Designing a nanobody against PilL

The target is PilL, a bacterial integrating conjugative element protein of the PFGI-1 class. The sequence used here may be just one domain of it.

Target sequence: MRNMLSKALCALLLIPAMSFAQDLSTPKPYIIDPLALYARTVYPEDVTTVGEAIRYLLEPTGYQLVTAYPAPSDAISLVNQRIPPIAKVHRTMPVIDAVQLLIGLDNWVVIDRNHKLISVSEKKS

Starting nanobody: QLQLVESGGGLVQAGGSMRLSCAASRNLDDDAMGWHRQAPGKQRELVAKISRGGTEYADSVKGRFTISRDNTKNTVYLQMNSLKVEDTAVYYCAAEIARRNQLYWGQGTQVTVSS

Predicted structure:
């Protein structure tokens, strides 16, 4: 029993060679914008804040939400708000539009494509 | 999809000059473009912005820095003169696409001013 489970675990560890082969699936010169890919605006029950929802949406994109250095200083206050009810409508839309919906139209979605970073900031008049 | 490519940073002695360039992958004549900077452990701050309404500068750089735009090259420039040690930072090109509520930052270029 224990040896079969250990052999299965060793076989799973050998799968990293297949994971290495998966790196070959990234076509560099014409990579589709990951933020333009469609996602559903349905969040797990334990996701209750704007920041948690953004991280959930960003997971398959390779982008990271940043709220401290080098993010805008007001990012943390925005991401700690509760998910607004309008953002919980079961829709399918681009990831970037879902992020905008979570933060509202009065705020910037801040994009660093080179480091694959997303943040948020208030639009200041 | 918009891309911003910065160039021109590096090491310079105090009192010296440097020009930063930022090339956009498409026409941004109707959008605002500019430069922000961030020293380690500090907040990112606006340095200069250019739009159809004119130019805007941080008080700390007025008279020393000049922002300009070449629409034929989709490029914005920051001419930095009379550089001071406190100008040392990573400088980020930025594009404000107000119609889309999107603010793009470039990869950043290091400017280091030595005494």
């Amino acid at each position: 029993m224990r040896n079969m489970l250990s052999k299965a675990l060793c076989a799973l560890l050998l799968i990293p060679a297949m994971s290495f082969a998966q790196d070959l699936s990234t076509p560099k010169p014409y990579i589709i914008d990951p933020l333009a890919l469609y996602a559903r605006t349905v969040y797990p029950e334990d996701v209750t804040t704007v920041g948690e929802a953004i991280r959930y949406l960003l997971e398959p994109t390779g982008y990271q939400l940043v709220t401290a250095y080098p993010a805008p200083s007001d990012a943390i206050s925005l991401v700690n708000q509760r998910i607004p009810p309008i953002a919980k409508v079961h829709r399918t839309m681009p990831v970037i539009d879902a992020v905008q919906l979570l933060i509202g139209l009065d705020n910037w979605v801040v994009i660093d494509r080179n480091h694959k970073l997303i943040s948020v900031s208030e639009k200041k008049s | 999809q918009l891309q911003l490519v910065e160039s021109g940073g590096g090491l310079v002695q105090a009192g010296g000059s440097m020009r930063l360039s930022c090339a956009a992958s498409r026409n941004l004549d109707d959008d605002a473009m500019g430069w922000h900077r961030q020293a380690p452990g500090k907040q990112r701050e606006l340095v200069a912005k250019i739009s159809r309404g004119g130019t805007e500068y941080a008080d700390s750089v007025k008279g020393r820095f000049t922002i300009s735009r070449d629409n034929t090259k989709n490029t914005v420039y920051l001419q930095m003169n009379s550089l001071k040690v406190e100008d040392t930072a990573v400088y980020y090109c930025a594009a404000e696409i107000a119609r889309r509520n999107q603010l793009y930052w470039g990869q950043g270029t290091q400017v280091t001013v030595s005494s």

The site centres on the target's strand from N107 to D112, together with helix residues I96, D97 and Q100 and loop residues including R113 and K123. In the starting design, the nanobody's third binding loop, CDR3, pairs with this strand through backbone hydrogen bonds. Numbering is sequential along each chain and follows no antibody scheme. All structures and outcomes here come from computational prediction, and none has been measured.

1. The binder's E96, in CDR3, rests against the target's W108. What happens with E96F? The change is predicted to impair binding severely, and no reliable complex emerges. Two aromatic rings can stack well, but this position may lack the room or may need the glutamate's charge.

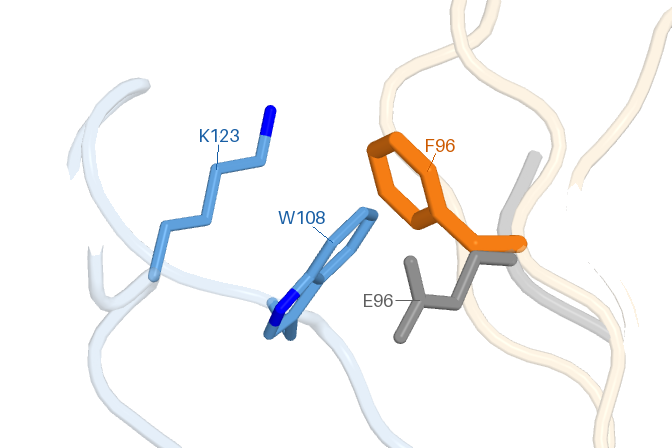
E96F is overlaid on the earlier pose near target W108 and K123, with the old side chain gray, the new one orange and target residues blue. Here and below, any dashes link polar atoms that lie close in one sampled model; the text follows the consensus of the predictions, so the two can differ.

2. Further along CDR3, Q102 touches target I96 and I111, and Y104 touches target I111 and R113. What if Q102F and Y104E are combined with E96I, beside target W108? Together they are predicted to impair binding greatly. The binder's placement becomes uncertain, and no single change can be blamed.

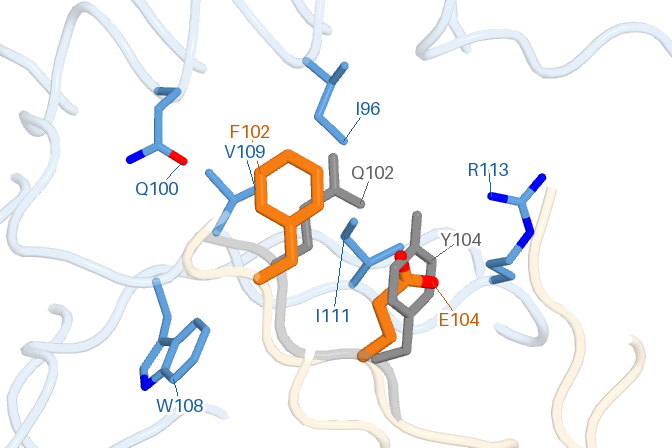
Q102F and Y104E are overlaid on the earlier pose near target I96, I111 and R113.

3. In CDR3, L103 lies against target W108 and V110 while its backbone bonds to target V109 and I111. How does L103T fare? It is predicted to impair binding sharply, leaving no dependable pose. Threonine generally suits strands, but its short, branched side chain may cover this hydrophobic patch poorly.

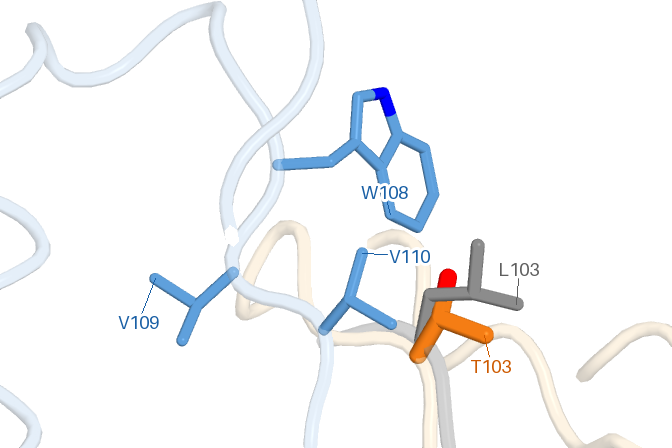
L103T is shown with target W108, V109 and V110.

4. What does E96L do, putting a nonaromatic hydrocarbon where the glutamate meets target W108? This too is predicted to impair binding severely, with no trustworthy placement. Hydrophobic surface alone seems unable to replace the acid.

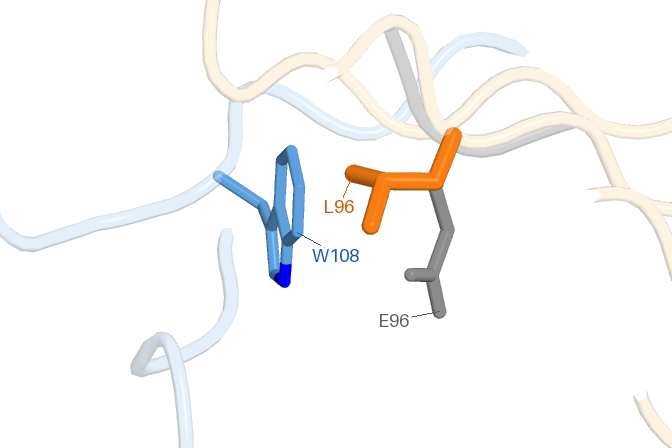
E96L is overlaid on the earlier pose beside target W108.

5. Suppose the leucine over target W108 and V110 becomes an acid: what follows from L103D? It is predicted to impair binding, though less than threonine. The aspartate keeps the same neighbours and backbone bonds, while the binder's N101 trades its hydrogen bond to target K123 for bonds to the backbone of target L105 and N107. Placing a charge against a nonpolar patch probably carries a cost.

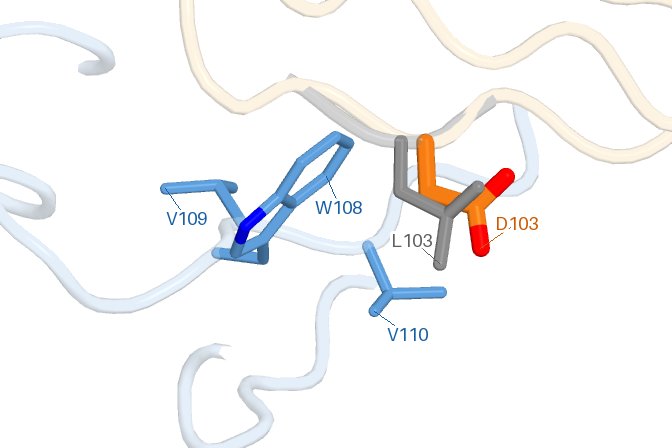
L103D is shown with target W108, V109 and V110.

6. The binder's N101, in CDR3, touches target Q100, hydrogen-bonds to target K123 and pairs with the backbone of target V109. What comes of N101G, together with Q102E beside target I96 and I111 and L103F over target W108 and V110? The combination is predicted to improve binding and becomes the best design so far. The backbone pairing survives, and E102 and F103 keep their predecessors' packing partners, although E102 lies near the like charge of target D97. Glycine gives up the side-chain contacts, but binder R100 gains a salt bridge to target D97, the backbone of binder A98 bonds to target K123, and framework Q38 bonds to target Y69. Glycine may let the loop settle and phenylalanine may cover the patch better, but this trial cannot separate their effects.

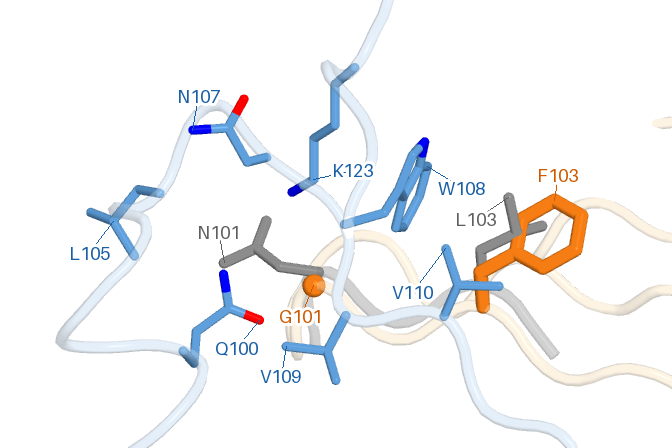
N101G and L103F are shown with target Q100, W108, V109, V110 and K123.

7. The binder's new G101 holds target V109 through the backbone alone. What is the effect of G101D? It is predicted to impair binding greatly, and no convincing complex forms. The similarly sized asparagine fits in the starting design, so the cause may be the charge or a tighter fit in the altered loop.

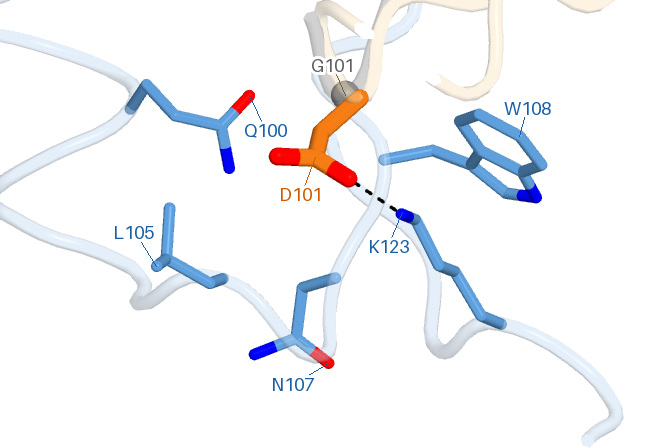
G101D is shown with target Q100, L105, N107, W108 and K123.

8. Binder E96 still leans on target W108. How about E96Y, a ring with a polar tip? Tyrosine is predicted to impair binding severely, leaving the pose unresolved. Its hydroxyl apparently cannot stand in for a carboxylate.

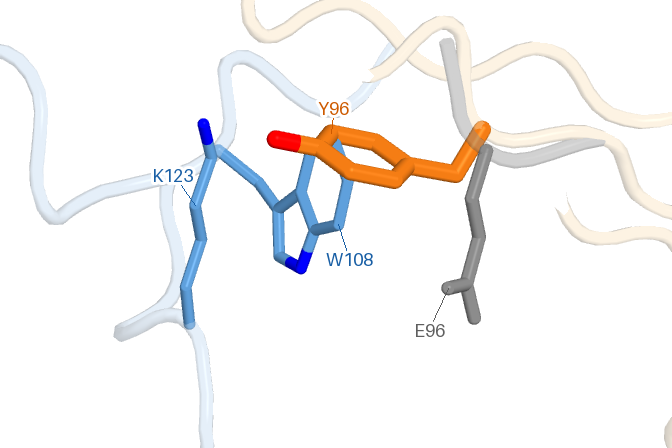
E96Y is overlaid on the earlier pose near target W108 and K123.

9. What if the glycine paired with target V109 takes an uncharged side chain, as in G101I? The change is predicted to impair binding heavily, with no reliable placement. Charge cannot explain this one, so crowding or reduced backbone freedom seems likelier.

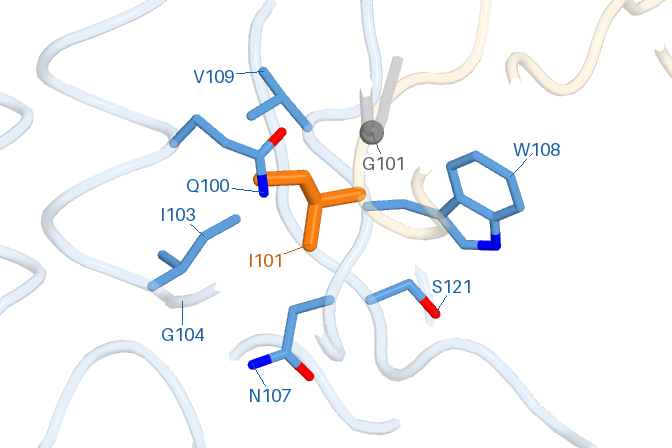
G101I is overlaid on the earlier pose near target Q100, N107, W108 and V109.

10. Binder G101 pairs with target V109, F103 covers target W108 and V110, and Y104 meets target I111 and R113. How do G101L, F103H and Y104F fare together? They are predicted to impair binding greatly, and the complex becomes uncertain. Losing glycine could be enough, though the more polar histidine and the missing tyrosine hydroxyl may contribute.

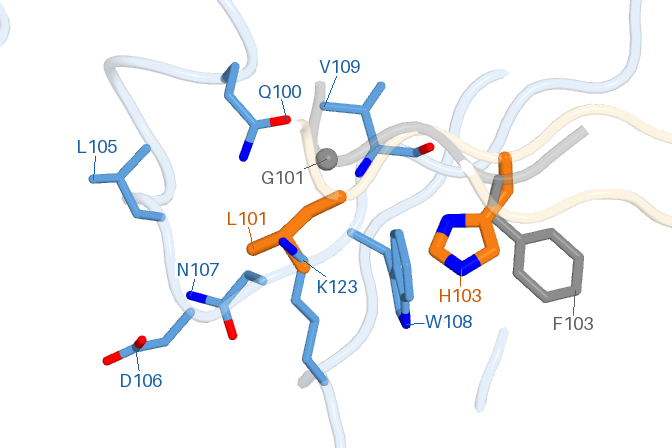
F103H and G101L are overlaid on the earlier pose near target Q100, W108 and V109.

11. The binder's E102, F103 and Y104 together lie against target I96, W108, V110, I111 and R113. What follows from E102D, F103E and Y104P? This set is predicted to impair binding severely and yields no dependable structure. Proline may distort the paired strand, and glutamate would bring charge to a hydrophobic patch, but neither is tested alone.

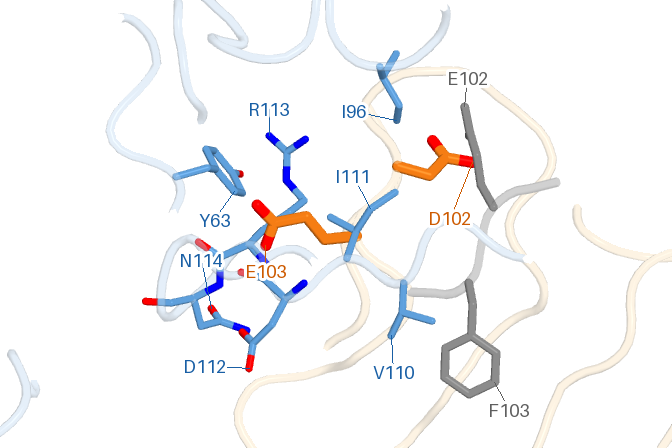
F103E and E102D are overlaid on the earlier pose near target I96, V110 and I111.

12. In CDR3, R100 forms a salt bridge with target D97, while F103 and Y104 lie along the target's strand. What do R100P, F103T and Y104V do? They are predicted to impair binding sharply, with no credible pose. Threonine at this position is already unfavorable by itself, and removing the salt bridge and the tyrosine ring may add to the cost.

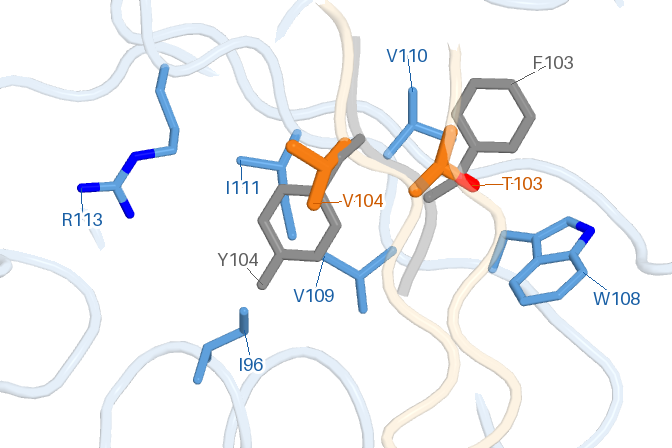
F103T and Y104V are overlaid on the earlier pose near target W108, V110, I111 and R113.

13. What happens when E96R reverses the binder's charge beside target W108? The reversal is predicted to impair binding greatly, and the binder finds no settled position. Repulsion from nearby target K123 is one possible reason, and arginine's length is another.

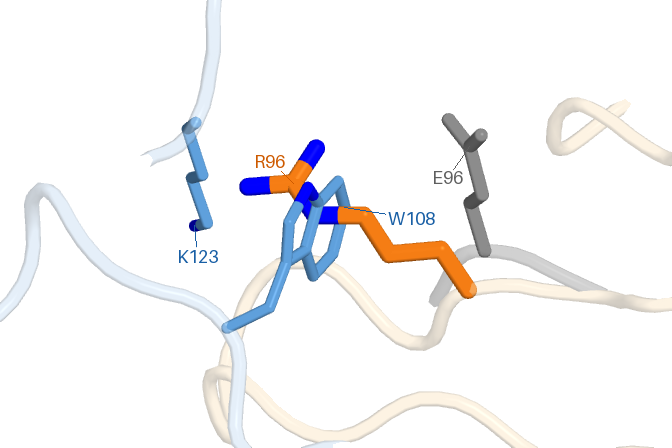
E96R is overlaid on the earlier pose near target W108 and K123.

14. E96Q keeps nearly the shape of the glutamate that touches target W108 but removes its charge. What is the result? Even this is predicted to impair binding severely, without a reliable complex. Taken with the other replacements, it suggests that the negative charge itself matters, which the contact with tryptophan does not explain.

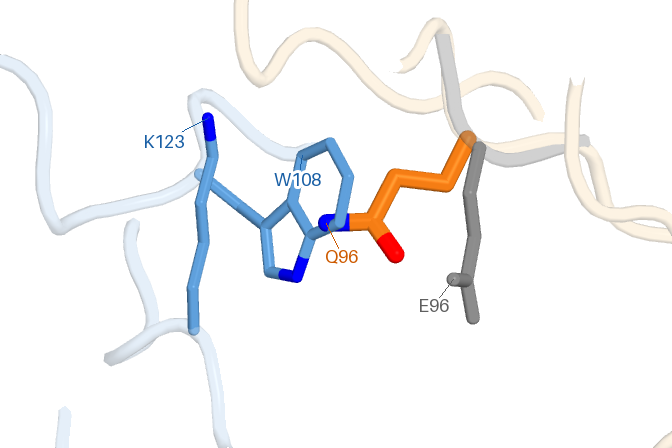
E96Q is overlaid on the earlier pose near target W108 and K123.

15. How does the binder respond to G101Y, which adds a ring where glycine bonds to the backbone of target V109? The change is predicted to impair binding heavily and leaves the placement in doubt. Acidic, aliphatic and aromatic replacements all fare poorly, suggesting that this version of the loop needs glycine's small size or flexibility.

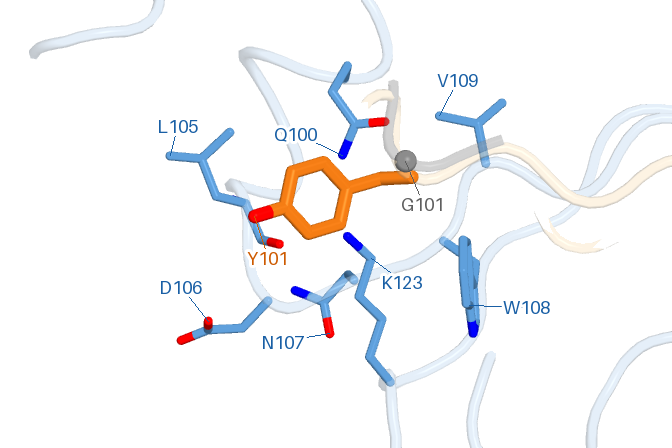
G101Y is overlaid on the earlier pose near target Q100, L105, W108 and V109.

16. Binder Y104 sits against target I111 and R113. What does the larger ring of Y104W bring? It is predicted to improve binding and is carried into the best design so far. The tryptophan stays on target I111 but leaves R113, which the binder's framework Q3 now touches, while binder Q1 gains a hydrogen bond to target D33. The broader ring may cover the isoleucine better, or the benefit may come from the rearranged N-terminal contacts.

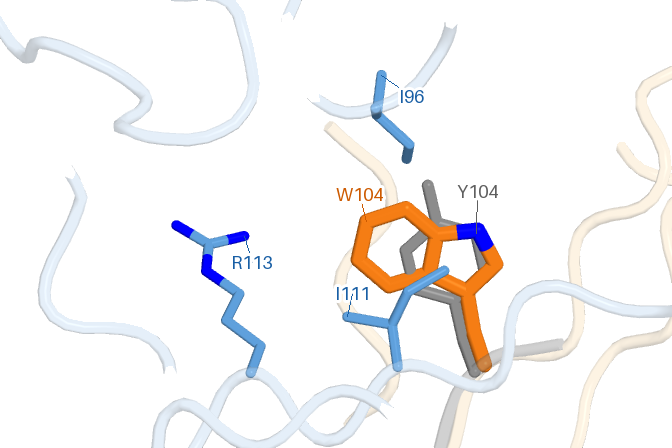
Y104W is shown with target I96, I111 and R113.

17. In CDR3, E96 rests on target W108, I97 only grazes it, and R100 pairs with target D97. What comes of E96R, I97V and R100E? Together they are predicted to impair binding greatly, with no trustworthy pose. E96R is damaging alone, and R100E would turn a salt bridge into a meeting of like charges. The part played by I97V is unknown.

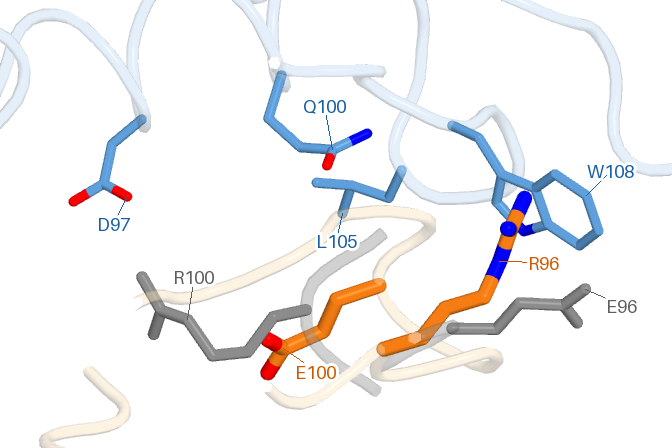
E96R and R100E are shown with target D97, Q100, L105 and W108.

18. The binder's A98, in CDR3, hydrogen-bonds to target K123 through its backbone. What happens with A98D? This change is predicted to improve binding and joins the best design so far. The aspartate keeps that bond, adds a salt bridge to the same lysine and touches target W108. The new charge pairing probably explains the gain.

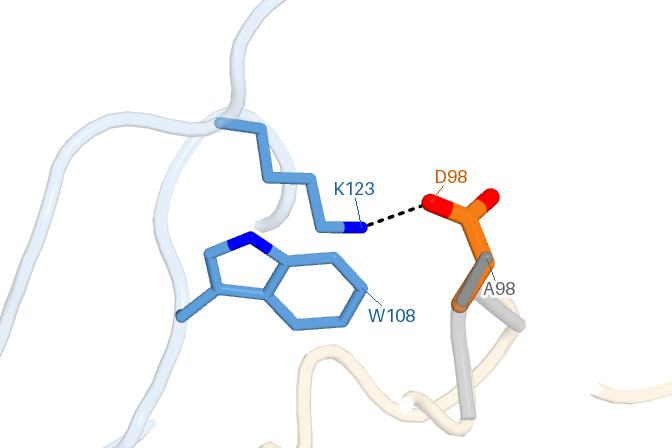
A98D is shown with target W108 and K123.

19. Binder T55, in CDR2, has no lasting contact with the target, whereas F103 covers target W108 and V110 and W104 covers target I111. How does T55I fare alongside F103L and W104Y, which restore the starting residues? The set is predicted to impair binding and is not kept. The restored residues keep the same partners, and framework W105 gains contact with target V110, so the contacts alone do not explain the loss. Smaller side chains may cover the strand less fully, in line with trial 16, though an effect of T55I cannot be excluded.

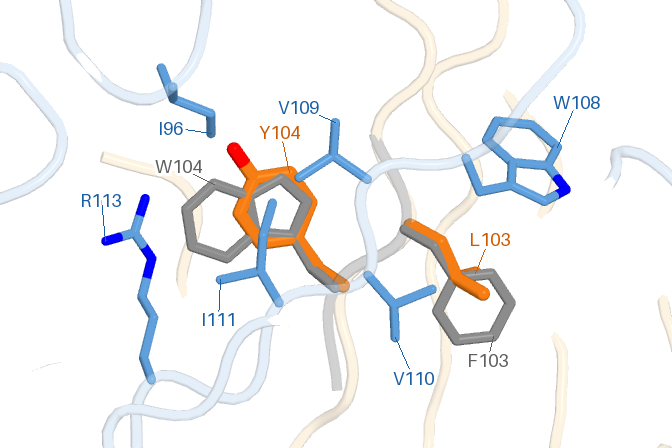
F103L and W104Y are shown with target W108, V110, I111 and R113.

The best design overall comes from trial 18 and carries A98D, N101G, Q102E, L103F and Y104W. Together these changes are predicted to improve binding greatly over the start, and the interface is modelled with confidence.

Final nanobody: QLQLVESGGGLVQAGGSMRLSCAASRNLDDDAMGWHRQAPGKQRELVAKISRGGTEYADSVKGRFTISRDNTKNTVYLQMNSLKVEDTAVYYCAAEIDRRGEFWWGQGTQVTVSS

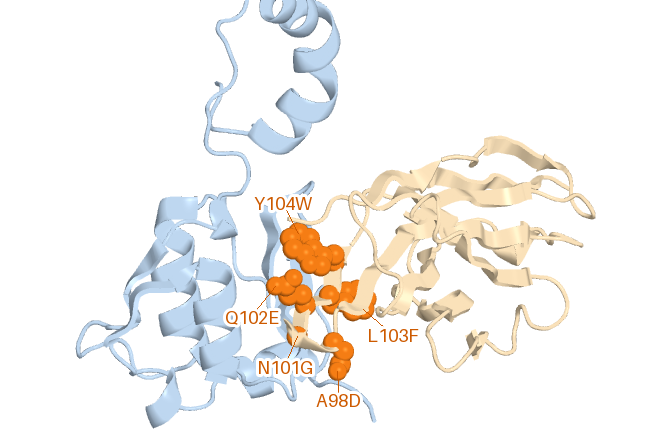
The whole final complex is shown with the target pale blue, the binder pale orange and the side chains that differ from the start as orange spheres.

What, then, does this target want from a binder? The predictions favor backbone pairing with target V109 and I111, supplied by binder G101, F103 and W105. They favor large hydrophobic side chains along that pairing: phenylalanine at binder position 103, over target W108 and V110, and tryptophan at binder position 104, over target I111. The evidence for tryptophan is firmer, since phenylalanine arrives only alongside other changes. Around this core, the favored design matches charges, with binder D98 meeting target K123 and binder R100 meeting target D97. Binder E102 is accommodated, but has no demonstrated benefit of its own.

The predictions also favor keeping the binder's E96, where even glutamine is a poor substitute, and its G101 once the loop has that glycine. They argue against threonine or an acid at binder position 103 and, less certainly because the changes come in groups, against proline in this stretch of CDR3 or the loss of the binder's R100.